Scientist: What surface of the target, integrase, does this 63-residue minibinder cover?

The target sequence is MSNISKHYATNKALPEHKRNQVIQSWYEPALRTLSKILAVKEANLRKINRDIKNAAVSRDEFIDALLTDHRTLRHDHASEIITSLYRAGKIRFLGRFIQMNEQGGEV

The starting binder is MSKREEAIELLERAKKDAGIFPGPRVMLANIKEWLRAAKRGEMSEEELEVLIEYIRNLRADFQ

Structure prediction before any mutation:
């Protein structure tokens, strides 16, 4: 592959709302995956009598789960979806950890 | 024991055991980075709390 920009030079860049629509179509499946892997963390914490409030996954775990659950996704697409979920207020980052955002993007 | 000291202790043990923790991808780089950040005081109390439970979860999963 010689050059990404040369490879795409003959195609129109997708309008921003079209790119956003594609990414947003992944929100529900991605959040289902996140809920599933967080539920496993919560179950494990219950088994060792720890508070489940701090259940979290790493970014690498979330990417891996997305690729496993959604075989058509590639790593760069999964990474972009995670970033978009964060910017939309659906998830929170706590350093390198990811949790569901219960307060809808409040700062 | 402070949360920072607890996190460091757990991370040191996890680093030693990194070759026996299962997963599709190697966690050692993350453990090393987190250990470095914790030792430098670069993690908030909230981050440390989450990290502690994350590492304890990994150890429980291994058992």
């Amino acid at each position: 592959m010689s050059n990404i920009s040369k490879h795409y030079a003959t195609n129109k860049a997708l309008p921003e709302h079209k790119r956003n629509q594609v990414i947003q179509s992944w929100y529900e499946p991605a959040l289902r995956t996140l809920s599933k892997i967080l539920a496993v963390k919560e179950a494990n914490l219950r088994k060792i009598n720890r508070d489940i409030k701090n259940a979290a996954v790493s970014r690498d775990e979330f990417i891996d789960a997305l690729l496993t659950d959604h075989r058509t996704l590639r790593h760069d697409h999964a990474s972009e979806i995670i970033t978009s979920l964060y910017r939309a207020g659906k998830i929170r980052f706590l350093g390198r950890f990811i949790q569901m955002n219960e307060q809808g993007g409040e700062v | 024991m402070s949360k920072r000291e607890e996190a460091i202790e757990l991370l040191e043990r996890a680093k030693k055991d990194a070759g026996i923790f299962p997963g599709p991808r190697v966690m050692l780089a993350n453990i090393k980075e987190w250990l470095r950040a914790a030792k430098r005081g670069e993690m908030s109390e909230e981050e440390l709390e989450v990290l502690i439970e994350y590492i304890r979860n990994l150890r429980a999963d291994f058992q």

Colleague: It covers a patch of helices, loops and strands where charged and polar side chains lie beside a leucine and a phenylalanine. The binder's second and third helices face it. Every structure and outcome here reflects a computed view of the interface, not a laboratory measurement. Each mutant is compared with the best design so far, called the reference.

Scientist: What do V50M and N57D do together?

Colleague: The pair is computed to be unfavorable. In helix 3, V50 rests against the target's N54, L94 and F97, while N57 hydrogen-bonds to target N44 and the K41 backbone. The mutant cannot be placed reliably, and neither edit can be singled out.

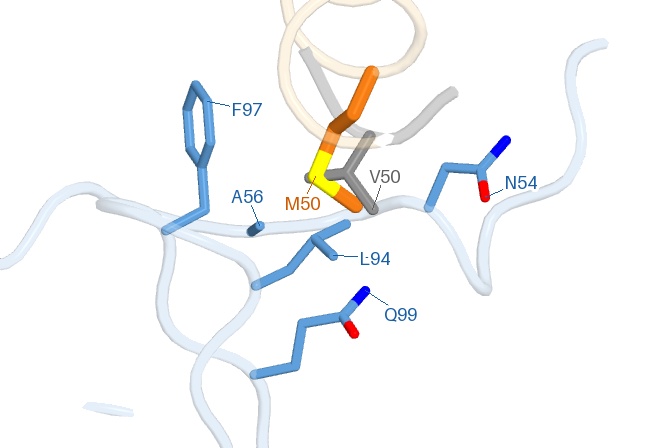
V50M is shown with the old side chain gray, the new one orange, and target N54, L94 and F97 blue. In every panel, a dashed line is a polar contact in that particular model; only those that persist from model to model count as bonds in the text.

Scientist: And E49D with E53R?

Colleague: This mutant is computed to be strongly unfavorable, with no dependable binding arrangement. Binder E49 normally hydrogen-bonds to target N54, and E53 forms a salt bridge with target R50. An arginine would plausibly turn that attraction into repulsion, though E49D may contribute.

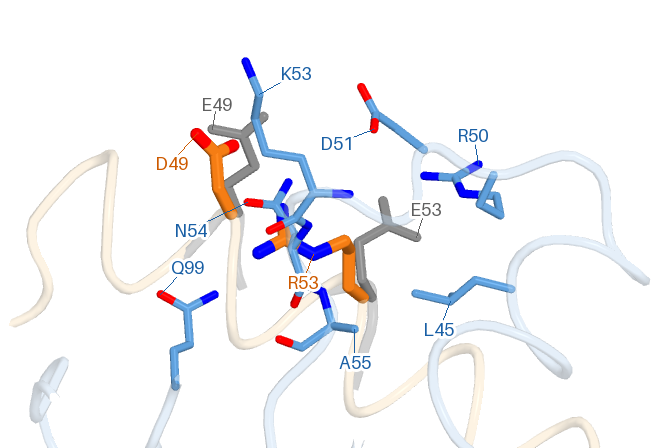
E53R and E49D are overlaid on the reference pose near target L45, R50 and N54.

Scientist: What about V26K, in helix 2?

Colleague: It is computed to be favorable and becomes the reference. Valine makes no consistent contact, whereas lysine reaches target D60, whose negative charge probably suits it. Elsewhere, binder W34 gains contact with target S58, and binder E33 loses its salt bridge to target R96.

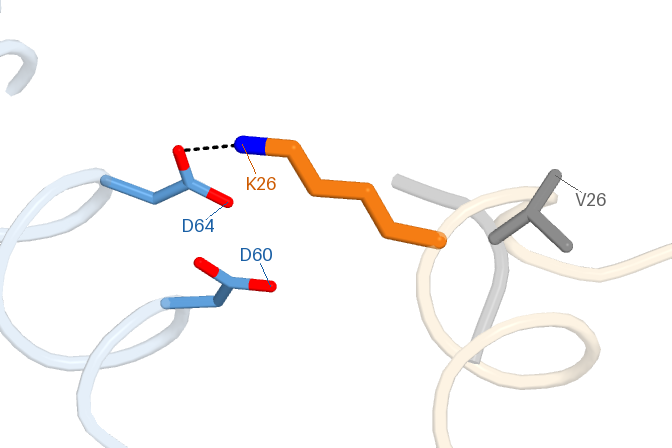
V26K appears with target D60 and D64.

Scientist: How does V50D fare?

Colleague: It comes out strongly unfavorable, and the binder's position becomes uncertain. Valine lies against the target's hydrophobic L94 and F97, where a carboxylate would likely shed water without finding a compensating partner.

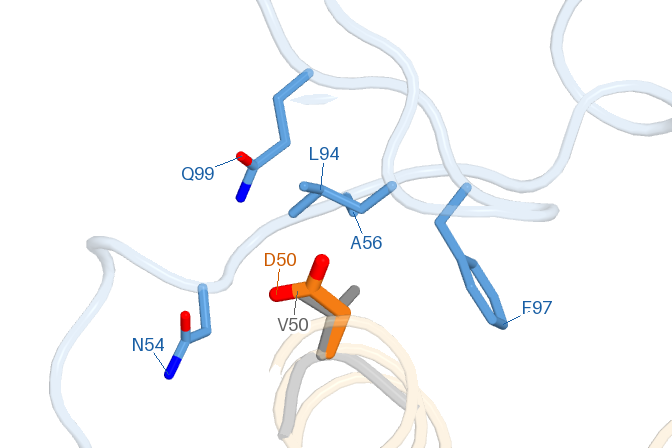
V50D is superimposed on the reference pose beside target N54, L94 and F97.

Scientist: And E47Y, in helix 3?

Colleague: The computed effect is strongly unfavorable. E47 lies along target residues L94 to F97, holding R96 through both a salt bridge and a backbone hydrogen bond. Tyrosine is bulkier and uncharged, which may explain why no convincing complex emerges.

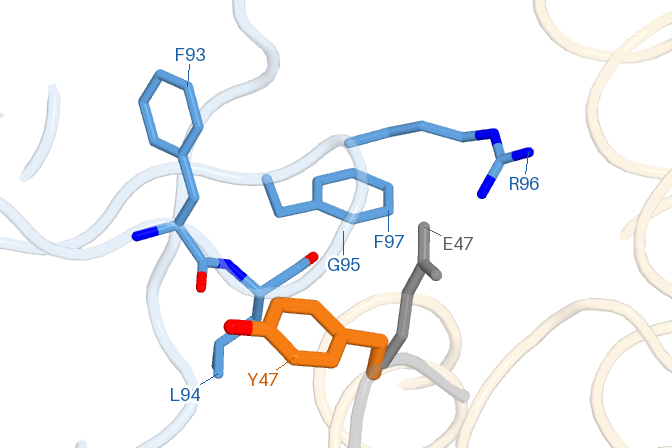
E47Y is overlaid on the reference pose with target L94, G95, R96 and F97.

Scientist: What happens next door with E46L?

Colleague: That edit is computed to be neutral, so the reference keeps E46. Glutamate rests on target L94, while leucine only grazes it. A hydrophobic side chain apparently gains little with so slight a contact.

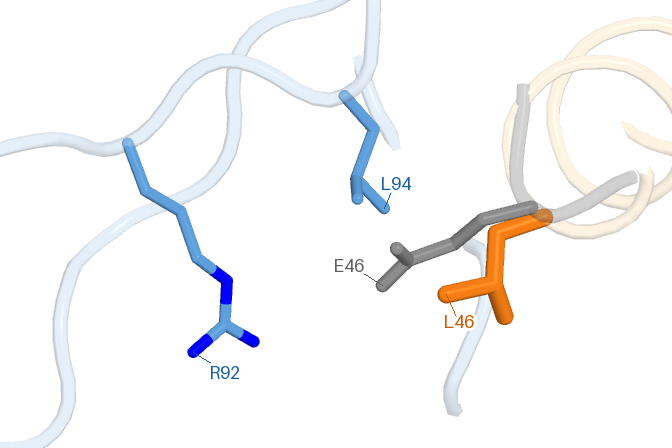
E46L is shown beside target R92 and L94.

Scientist: What about D61A, near the end of helix 3?

Colleague: It is computed to be favorable and is carried forward. Aspartate's hydrogen bond to target N44 disappears, and alanine merely brushes that residue. The contacts don't explain the gain, but they suggest this hydrogen bond is dispensable.

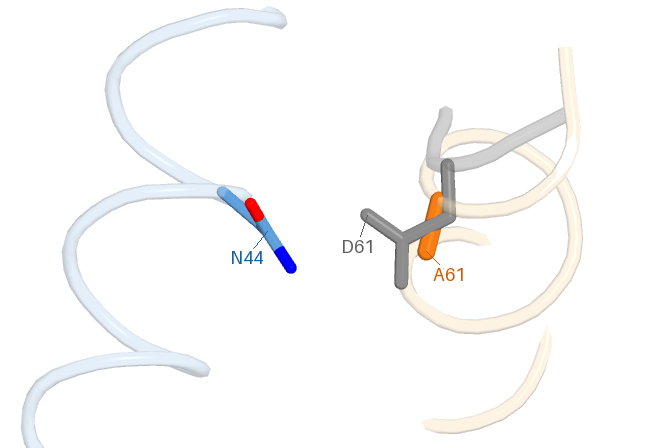
D61A appears next to target N44.

Scientist: Suppose P24K comes with Y54D?

Colleague: Together they are computed to be strongly unfavorable, leaving no trustworthy placement. P24, in a binder loop, touches target E61. Binder Y54 hydrogen-bonds to that glutamate and leans on target V57 and F97. Swapping its ring for a negative charge near E61 could be costly, but the edits aren't separated.

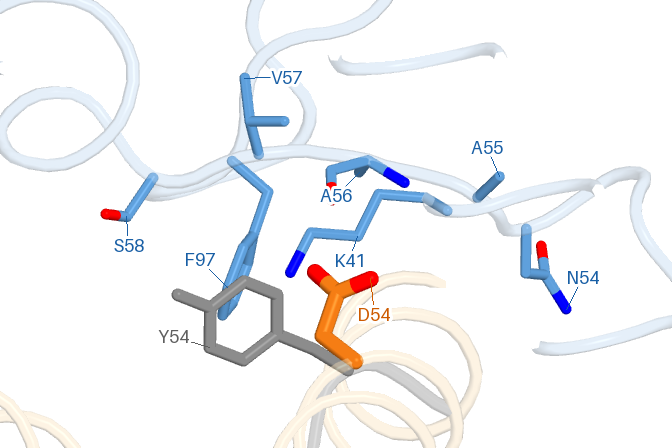
Y54D is laid onto the reference pose near target V57, S58 and F97.

Scientist: And E42D with E53R?

Colleague: The prediction is strongly unfavorable, and the docking is unresolved. Binder loop residue E42 only skims target R96, whereas E53 pairs with target R50. Both mutants containing E53R fare badly, which points toward the charge reversal without isolating it.

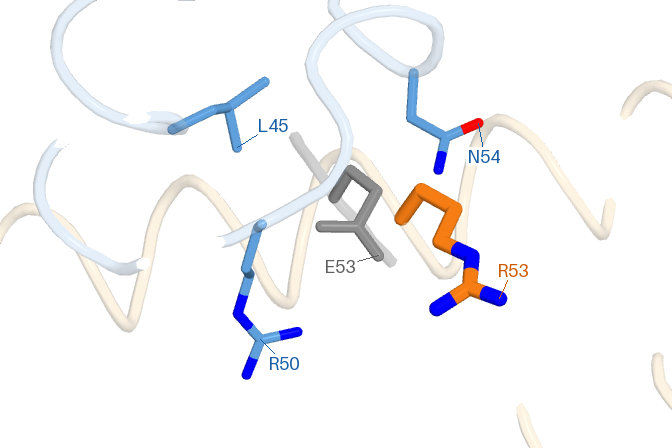
E53R is shown with target L45, R50 and N54.

Scientist: How about E47N plus E53H?

Colleague: This combination is computed to be strongly unfavorable. It removes the acids that form salt bridges with target R96 and R50, and no reliable arrangement remains. Either loss, or both, could be responsible.

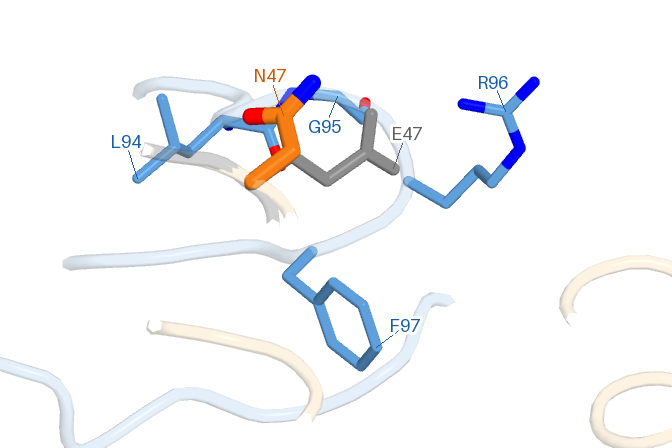
E47N is superimposed on the reference pose beside target L94, G95, R96 and F97.

Scientist: What does L51I do?

Colleague: It is computed to be strongly unfavorable. Both side chains meet target F97 from helix 3, but binder E47 loses its snug fit against target R96, and Y54 loses contact with target V57. Isoleucine branches closer to the backbone and may shift its neighbors, although the contacts hardly explain so large an effect.

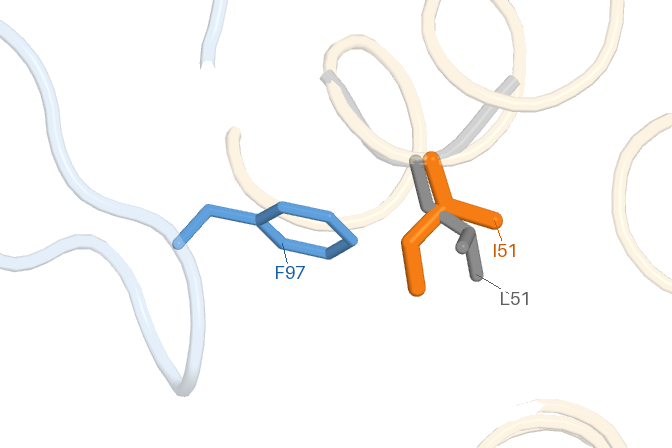
L51I appears with target F97.

Scientist: And E53D together with R56Y?

Colleague: The pair is computed to be favorable, and both edits enter the reference. Binder D53 keeps the salt bridge to target R50, adding contact with target L45 and a hydrogen bond to target N54. Binder Y56 lies against R50 as the arginine does, but without bringing positive charges together. Either better fit or reduced repulsion could account for the gain.

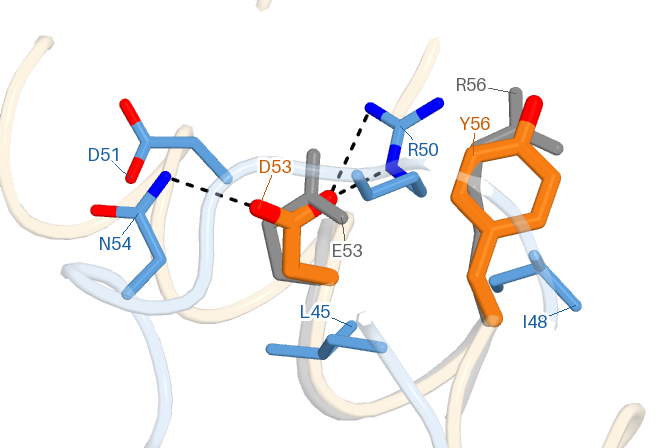
E53D and R56Y are shown among target L45, I48, R50 and N54.

Scientist: What about A37Q with L51R?

Colleague: That mutant is computed to be strongly unfavorable and has no credible placement. A37, in helix 2, scarcely reaches target R96, while L51 sits against target F97. A long, charged side chain in that hydrophobic contact is the likelier problem, though A37Q isn't excluded.

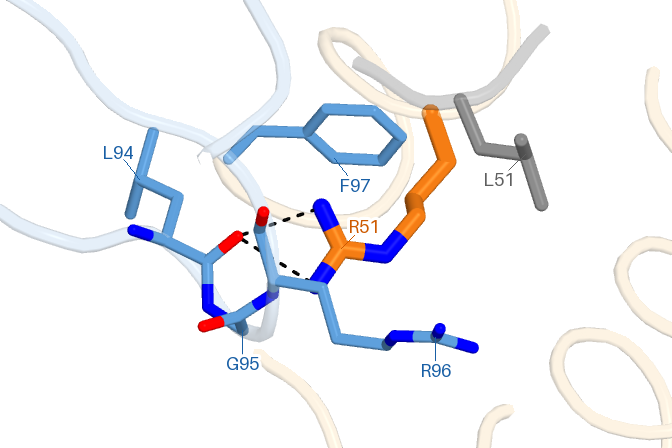
L51R appears near target L94, G95, R96 and F97.

Scientist: How do E47Q and L51F fare?

Colleague: They come out strongly unfavorable. Binder Q47 touches target L94 but lacks glutamate's salt bridge and backbone hydrogen bond to target R96. F51 still meets target F97, while binder N30 loses its hydrogen bond to target D60. Lost charge and added bulk may both matter.

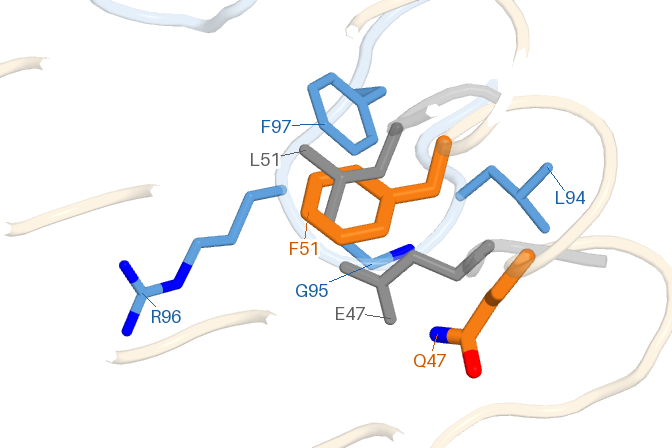
E47Q and L51F are shown with target L94, G95, R96 and F97.

Scientist: And V50F?

Colleague: It is computed to be unfavorable. The ring keeps valine's partners and also reaches target A56 and Q99. However, binder W34 loses contact with target R96, and D53 no longer nestles against target L45 and R50. Extra bulk seems to help locally at the expense of the surrounding fit.

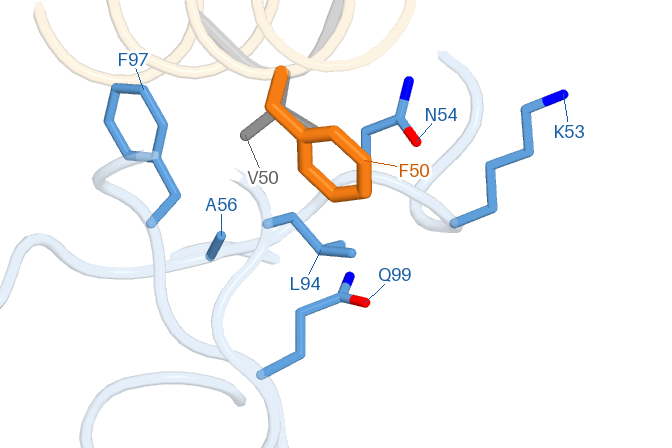
V50F appears among target N54, A56, L94, F97 and Q99.

Scientist: What comes of K26R with N57Q?

Colleague: This mutant is computed to be favorable and takes over as the reference. R26 stays against target D60. Q57 keeps a hydrogen bond to target N44 but loses the one to the target's K41 backbone, while binder A60 gains contact with N44. These changes don't clearly explain the improvement or assign it to either edit.

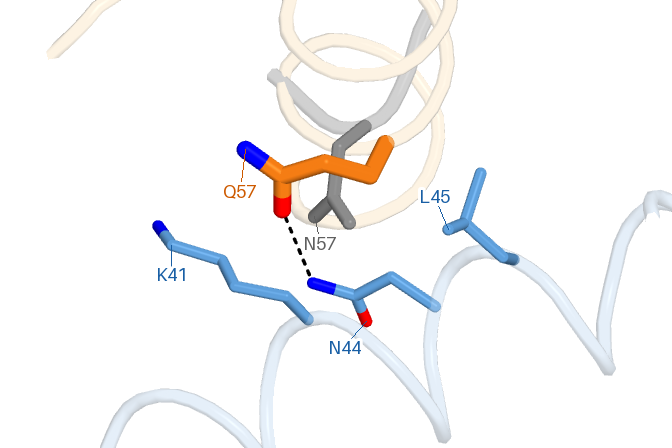
N57Q is shown with target K41, N44 and L45.

Scientist: What about L51P?

Colleague: The computed result is strongly unfavorable. Leucine's contact with target F97 vanishes, and binder E47 loses its hydrogen bond to the target's R96 backbone. Proline cannot donate a helical hydrogen bond, so it may also distort helix 3.

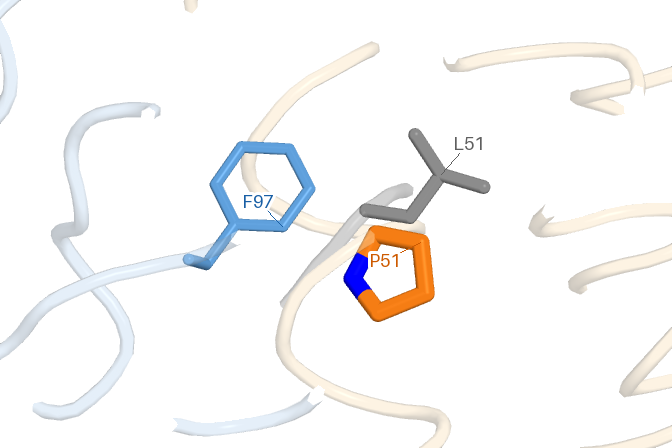
L51P appears with target F97.

Scientist: And Y56L?

Colleague: It is computed to be neutral, so Y56 stays. Tyrosine touches target I48 and R50, while leucine keeps only R50. An aromatic ring therefore seems optional here.

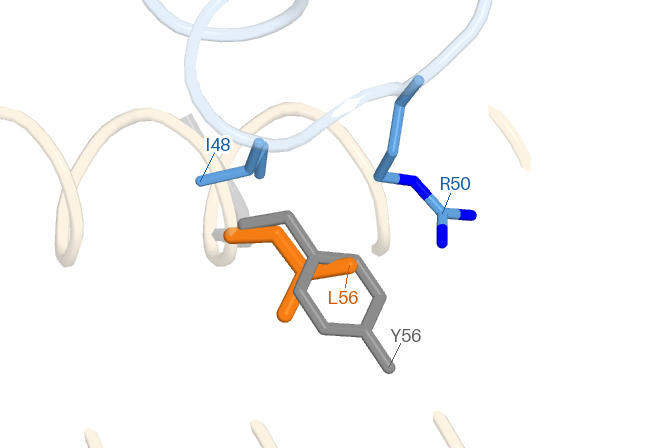
Y56L is shown beside target I48 and R50.

Scientist: Which design ranks highest overall?

Colleague: The one carrying V26R, E53D, R56Y, N57Q and D61A relative to the start. It is computed to be far more favorable, with a confidently predicted interface.

Its sequence is MSKREEAIELLERAKKDAGIFPGPRRMLANIKEWLRAAKRGEMSEEELEVLIDYIYQLRAAFQ

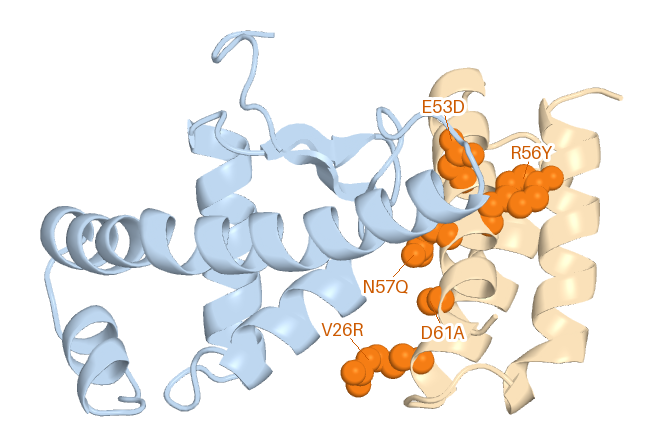
The whole final complex shows the target in pale blue, the binder in pale orange, and side chains that differ from the start as orange spheres.

Scientist: So what does this target want from a binder?

Colleague: The predictions favor a closely fitted hydrophobic center, with binder W34, V50, L51 and Y54 gathered around target F97. Shape appears to matter as much as hydrophobicity: valine outranks phenylalanine at 50, and leucine far outranks isoleucine at 51.

Around that center, they favor complementary charges: binder E47 against target R96, an acid at 53 against target R50, and lysine or arginine at 26 beside target D60. Binder N30, Y54 and Q57 supply hydrogen bonds to target D60, E61 and N44, respectively. Toward the binder's edges, tyrosine or leucine serves at 56, glutamate or leucine serves at 46, and alanine is preferred to aspartate at 61.

They disfavor aspartate or extra bulk at binder position 50, every replacement tried at 51, and every mutant lacking the acid at 47 or 53, though much of that evidence comes from paired edits.